The binder covers a patch of strands and loops on guanylate kinase from Capnocytophaga, where aromatic rings lie among charged side chains, many of them acidic. Every structure and outcome here is computed, a model's estimate of how well the surfaces fit, and nothing is measured.

The target sequence is: MATIGRKGDFGYLNDNLLELQKEKDWLFITEDTSLINKYHFKKYDYYYGLVIKNTKITSAYSIYYYALYKGLKFFVENVIKNDIFILCPLEEAMIFFNDFPKQGYDPIYEIKESEVTDVWEERTPIKGFKFEEEPIVYLKKNGVWLVEH

The starting design, a helical minibinder of 89 residues, is the first running best: ENLRRLVRRAIAVLKRVFPRNPRRSIREIVRRLLDRFRNIFEQFGLEEEFEDFAEDFLSAAGNAETKEDLKDVLQENIFEYFREKLRRQ

Computed backbone of the complex, before any changes:
Amino acid sequence: MATIGRKGDFGYLNDNLLELQKEKDWLFITEDTSLINKYHFKKYDYYYGLVIKNTKITSAYSIYYYALYKGLKFFVENVIKNDIFILCPLEEAMIFFNDFPKQGYDPIYEIKESEVTDVWEERTPIKGFKFEEEPIVYLKKNGVWLVEH
Amino acid sequence: ENLRRLVRRAIAVLKRVFPRNPRRSIREIVRRLLDRFRNIFEQFGLEEEFEDFAEDFLSAAGNAETKEDLKDVLQENIFEYFREKLRRQ
């Protein structure tokens, strides 16, 4: 499985939200045998794929997760041990927290979930696909989980 | 089978790491990716093969003309590197 949760690139094949993978062309990819058989997915080296014809005919977006820590936005790379957020600083955090190393390596913060006040999903357009703007989807807001975690 | 899972994990890492800080250089992106890939190779019992992969990965990164091209170049490198190994098994 390439993602934990719904991270990555996604698009609709009819009513099915499927992961997308770009090789030479964009592909729907799946391991669901019913979809593979129904839509005649081809076997590729690492997954089953279906070439997306006429890239503007399907809705697609990228899904990423962000967190608010000490009032600043961080990218959530991963969650480990069920409750440790691996937070990557964005530009504002790099400026505000002057203790980040600037020696050409990429610092991360390992932060307990209890210290993160907000967690949300952002959906962004993928070049070549239709994109319908959607509200920001909060998973945790003001210290309160809105979904089962 | 295990190699296919390794490649899918590596591609997932590529998508997550690439690039979140606009000031991050190509060198910093590649180094972070290699740090993550070393851990993945170790988890799959392939630590001894990592150095050969890393040399090939670094060479491929040198062919990218822009940061936008870098993701596609590195993804193709990962797929091609393991495609030959899959055929040998």
């Amino acid at each position: 499985m390439a993602t934990i949760g719904r991270k990555g690139d996604f698009g609709y094949l009819n009513d099915n939200l499927l992961e997308l993978q770009k090789e030479k062309d964009w592909l729907f990819i799946t391991e669901d045998t019913s979809l593979i058989n129904k839509y005649h997915f081809k076997k590729y080296d690492y997954y089953y794929g279906l070439v997306i014809k006429n890239t503007k005919i399907t809705s697609a977006y990228s899904i990423y997760y962000y967190a608010l820590y000490k009032g600043l936005k961080f990218f959530v790379e991963n969650v480990i041990k069920n409750d440790i957020f691996i937070l990557c600083p964005l530009e504002e955090a790099m400026i505000f927290f002057n203790d980040f190393p600037k020696q050409g390596y990429d610092p991360i913060y390992e932060i307990k979930e209890s210290e993160v006040t907000d967690v949300w999903e952002e959906r962004t357009p993928i070049k070549g696909f239709k994109f319908e703007e959607e509200p920001i989807v909060y998973l945790k807001k003001n210290g309160v989980w809105l979904v089962e975690h | 089978e295990n190699l296919r899972r390794l490649v899918r994990r590596a591609i997932a890492v590529l998508k997550r790491v690439f690039p979140r800080n606009p000031r991050r250089s190509i060198r910093e992106i590649v180094r972070r990716l290699l740090d993550r890939f070393r851990n993945i190779f170790e988890q799959f019992g392939l630590e001894e093969e990592f150095e050969d992969f890393a040399e090939d990965f670094l060479s491929a990164a040198g062919n990218a003309e822009t940061k936008e091209d870098l993701k596609d170049v590195l993804q193709e490198n990962i797929f091609e590197y393991f495609r030959e190994k899959l055929r040998r098994q």

What happens when R8→E and E28→M are made together? In the binder's first helix, R8 forms a salt bridge with target E31 and a hydrogen bond to the backbone of target Y46, while E28, in the second, rests against target G104. Predicted affinity is far lower, and the mutant cannot be placed reliably. Reversing the charge beside E31 plausibly creates repulsion, but either edit could be responsible.

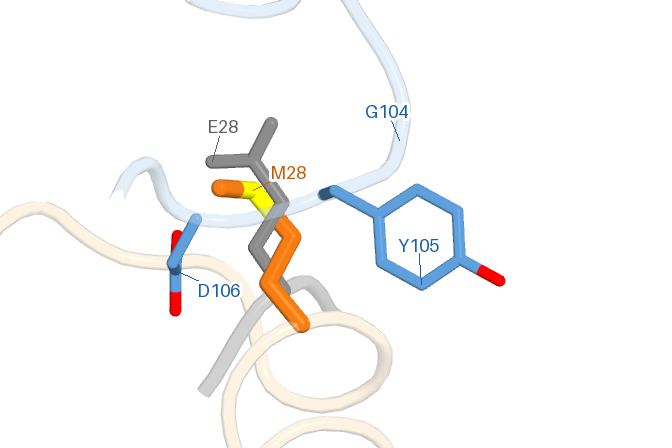
E28→M is shown with the old side chain in gray, the new one in orange, and target G104, Y105 and D106 in blue. Throughout, dashed lines are the polar contacts of just the one model drawn; the description keeps to bonds found in a majority of the models.

What does R20→W do? R20, in the loop after the binder's first helix, lies against target Y64 and F75. Predicted binding is essentially unchanged, and the edit is set aside. Tryptophan touches only F75, and binder R31 loses its hydrogen bond to the backbone of target G104. A large ring seems to offer no net advantage here.

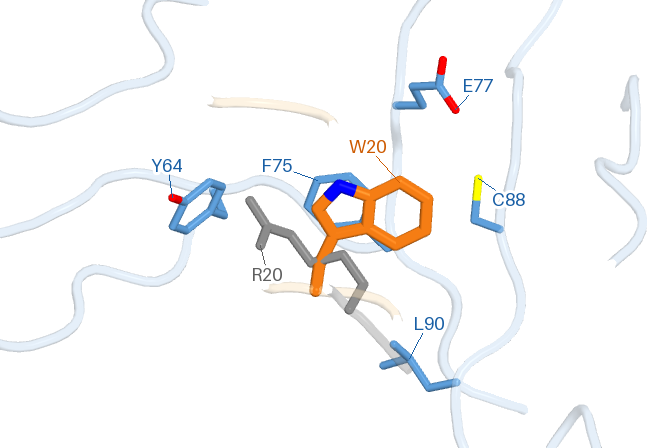
R20→W is shown with target Y64, F75, E77, C88 and L90.

How does L86→F fare? This leucine, in the binder's fourth helix, leans on target Y46. The edit is predicted to diminish binding. No dependable arrangement emerges to explain why, though the rigid ring may fit poorly beside the tyrosine.

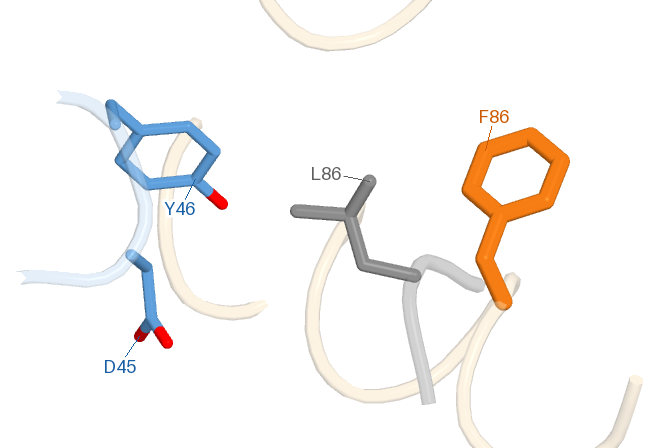
L86→F, overlaid on the earlier design's pose, appears beside target D45 and Y46.

What comes of R36→P? From the binder's second helix, R36 makes a salt bridge with target E77. Predicted affinity is lower, and the binder's placement is uncertain. Proline cannot make that bridge and, lacking a backbone NH, may also disturb the helix.

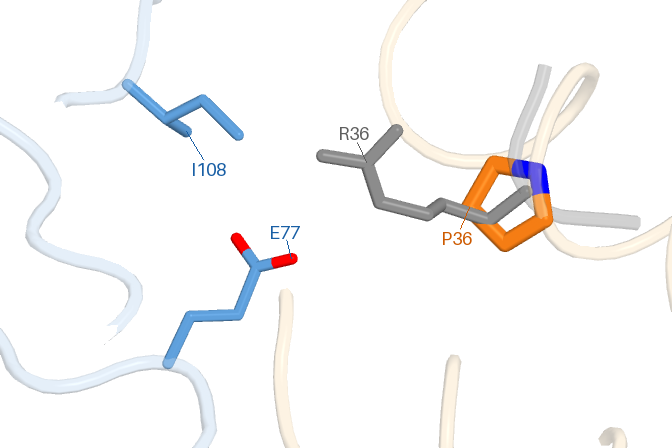
R36→P is drawn with target E77 and I108.

And R36→Y, which replaces the same partner of target E77? This edit is predicted to boost binding, and the mutant becomes the running best. Tyrosine lies against E77 and hydrogen-bonds to it, although binder R31 loses its bond to target G104 and binder R32 its bridge to target D106. The position apparently needs no positive charge when a ring supplies surface and a hydroxyl engages the carboxylate.

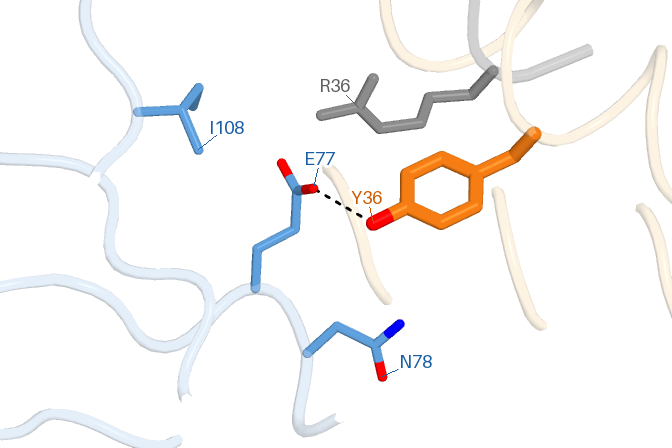
R36→Y is drawn with target E77, N78 and I108.

What is the effect of D56→Q? D56 sits in the binder's third helix and has no lasting contact with the target. Predicted affinity holds steady, so the edit is not kept. Glutamine finds no partner either, which probably explains the indifference.

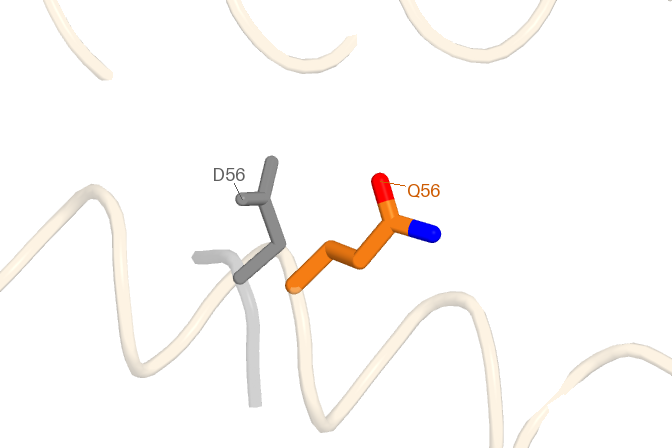
D56→Q is shown with no target residue near enough to draw.

What about R16→Q? In the binder's first helix, R16 touches target K7 and E77, bringing its positive charge close to the lysine's. Predicted binding stays about level, and the running best stands. Glutamine hydrogen-bonds to the backbone of E77 instead. Removing the like charge seems insufficient by itself, perhaps because the arginine's packing goes with it.

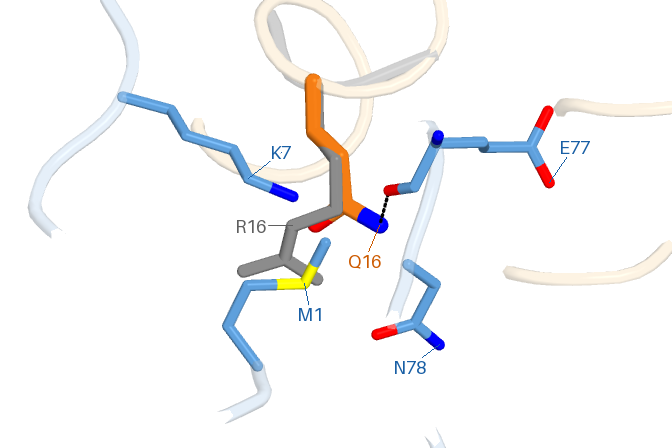
R16→Q appears with target M1, K7, E77 and N78.

How do R16→T and P19→V act together? Binder R16 meets target K7 and E77, and P19, at the end of the same helix, touches target F75. Predicted affinity is higher, and both edits join the running best.

The binder shifts, with T16 against target K7 and F75, and V19 against target Y64 and F75. Among other changes, binder K15 switches its salt bridge from target E19 to D9, and binder R20 gains one with target D106. Compact, branched side chains may suit this aromatic patch, but neither edit can be credited alone.

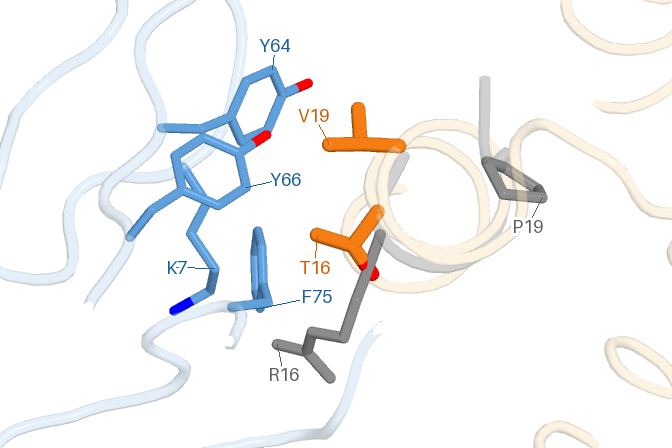
R16→T and P19→V are shown with target K7, Y64, Y66 and F75, the old binder overlaid on the new pose.

What follows from R23→E? This binder loop arginine lies along target E91 and pairs with its charge. There is little change in predicted binding, and arginine is retained. The glutamate only grazes E91, suggesting that the bridge contributes little.

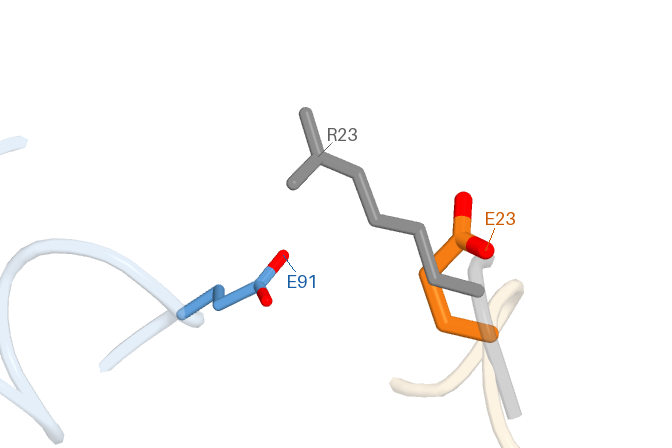
R23→E is shown beside target E91.

How does R20→E compare with the running best? Binder R20 now contacts target F75 and C88 and forms a salt bridge with target D106. The charge reversal is predicted to boost binding and is carried forward.

In a shifted pose, E20 hydrogen-bonds to target Y66 and nestles against Y66, F75 and L90. Binder R24 gains a bridge to target E77, and binder T16 also reaches E77, while some polar contacts elsewhere lapse. Since tryptophan makes no difference here in the starting design, the benefit may come from an acceptor for the tyrosine hydroxyl and the accompanying repositioning, rather than from bulk.

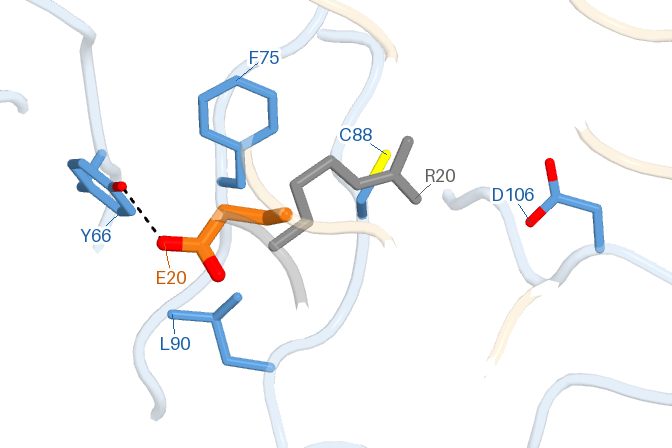
R20→E is drawn with target Y66, F75, C88, L90 and D106.

What does T16→D bring? Binder T16 now hydrogen-bonds to target K7 and sits against K7, F75 and E77. Predicted affinity is much lower, with no trustworthy model of the complex. Aspartate might attract the lysine, but a negative charge beside E77 and a nonpolar ring probably costs more, a penalty that neutral threonine and glutamine avoid.

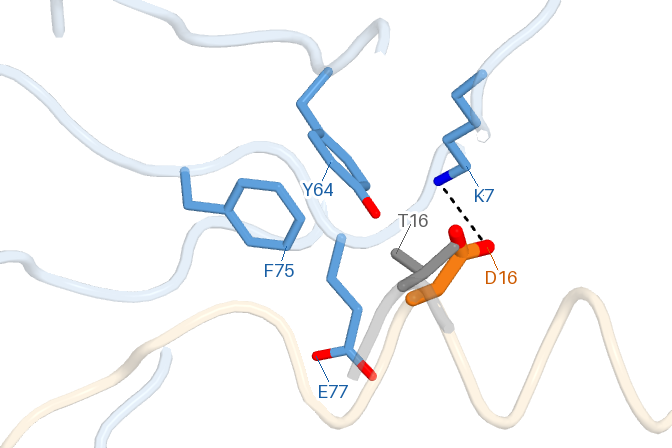
T16→D appears with target K7, Y64, F75 and E77.

Where does E28→Y lead? Binder E28 now hydrogen-bonds to the backbone of target Y105 and touches target D106 despite their like charges. The edit is predicted to diminish binding sharply. Tyrosine merely brushes target P101, binder E20 loses target Y66 and L90, and binder R8 leaves target Y47. The glutamate's backbone bond may matter more than the nearby repulsion.

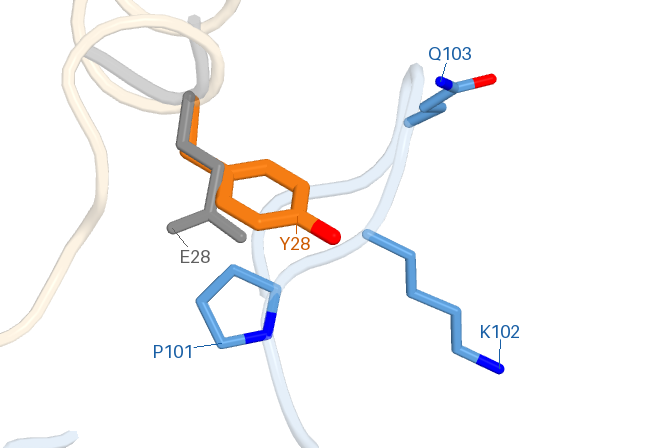
E28→Y is shown with target P101, K102 and Q103, the old binder overlaid on the new pose.

What if E28→Y comes with L86→M? Binder E28 engages target Y105 and D106, while binder L86 rests on target D45 and Y46. This mutant, too, has far lower predicted affinity than the running best. Here the tyrosine touches and hydrogen-bonds to D106, and methionine keeps only Y46, but binder E20 again loses its bond to target Y66. The tyrosine edit alone could account for the drop, so methionine's effect is unclear.

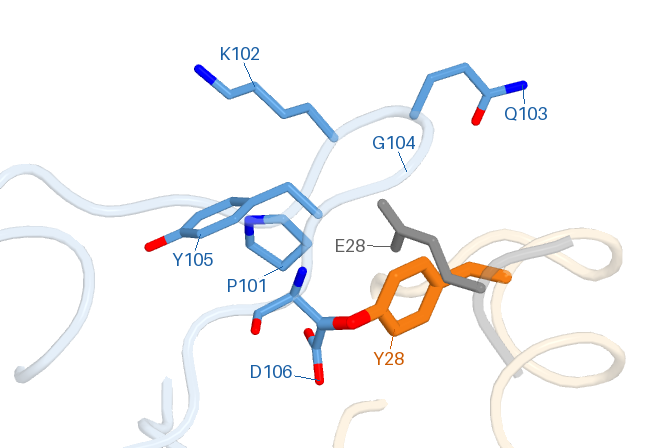
E28→Y is drawn beside the target stretch from P101 to D106.

How does the design respond to R32→L? From the binder's second helix, R32 pairs with target E77 and lies against target I108. Binding is predicted to diminish greatly. The binder moves, leucine scarcely reaches target D106, and binder R24 loses its own bridge to E77. Leucine presumably lacks both the reach and the charge this acidic spot calls for.

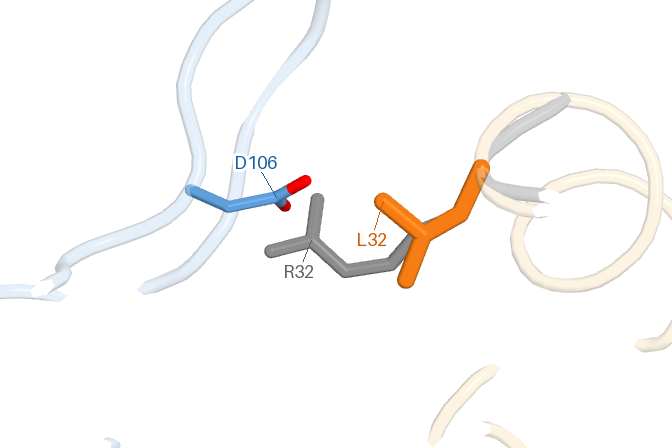
R32→L is shown with target D106, the old binder overlaid on the new pose.

What happens with R24→V? This binder loop arginine forms salt bridges with target E77 and D106 and lies against the latter. Predicted affinity is far lower, and no convincing placement is found. A short, uncharged valine can replace neither bridge, which is the likely cause.

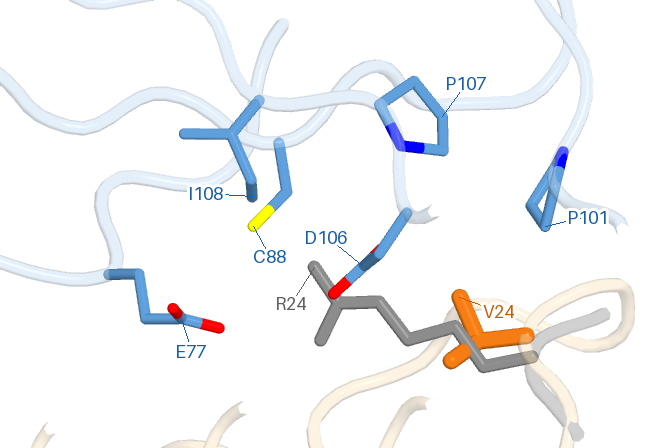
R24→V, overlaid on the earlier design's pose, appears with target residues including E77, D106 and I108.

What does E28→W do, replacing the binder glutamate that meets target Y105 and D106? It is predicted to diminish binding severely. The pose changes, with tryptophan settling on target P101. Binder R32 picks up target D106, but binder R8 and T16 lose touch with target Y47 and E77, respectively. As with tyrosine, a bulky ring seems to forfeit the backbone bond and unsettle distant contacts.

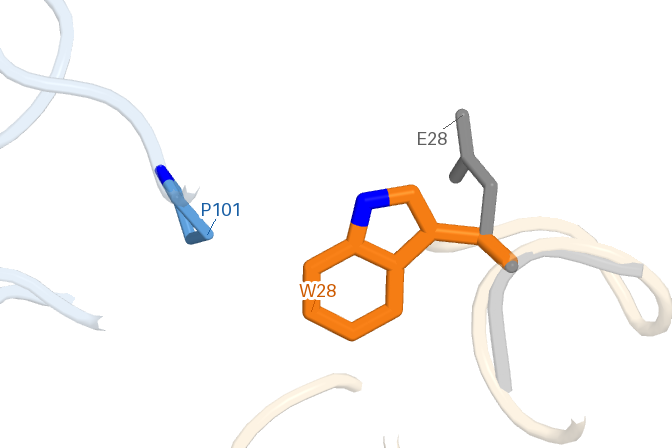
E28→W is shown with target P101, the old binder overlaid on the new pose.

The best design overall carries R16→T, P19→V, R20→E and R36→Y, and its predicted affinity is far higher than the starting design's, with a confidently modelled interface. Its sequence is: ENLRRLVRRAIAVLKTVFVENPRRSIREIVRRLLDYFRNIFEQFGLEEEFEDFAEDFLSAAGNAETKEDLKDVLQENIFEYFREKLRRQ

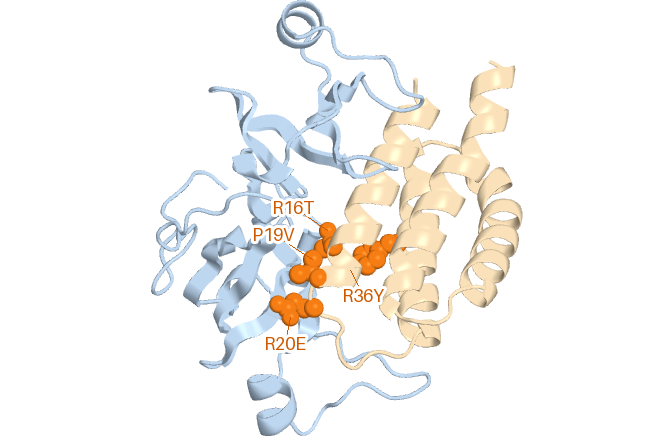
The whole final complex shows the target in pale blue and the binder in pale orange, with side chains that differ from the start as orange spheres.

What, then, does this target want from a binder? The predictions favor long, positive side chains at binder positions 24 and 32, facing the acidic patch of target E77 and D106, with a hydrogen-bonding tyrosine at 36. Over target Y64, Y66 and F75, they favor compact, uncharged residues at binder 16 and 19, supported as a pair, and glutamate at 20. Glutamate is also preferred at binder 28, where it reaches the target's backbone.

Around target Y46, binder R4, V7, R8, F79, F82, R83 and L86 form another modelled cluster, and binder K15 and Q75 hold target Q21, though most of these positions go untested. Binder positions 23 and 56 tolerate the edits tried. The predictions argue against aromatic rings at binder 28, phenylalanine at 86, aspartate at 16, proline at 36, and shorter hydrophobic residues in place of the arginines at 24 and 32.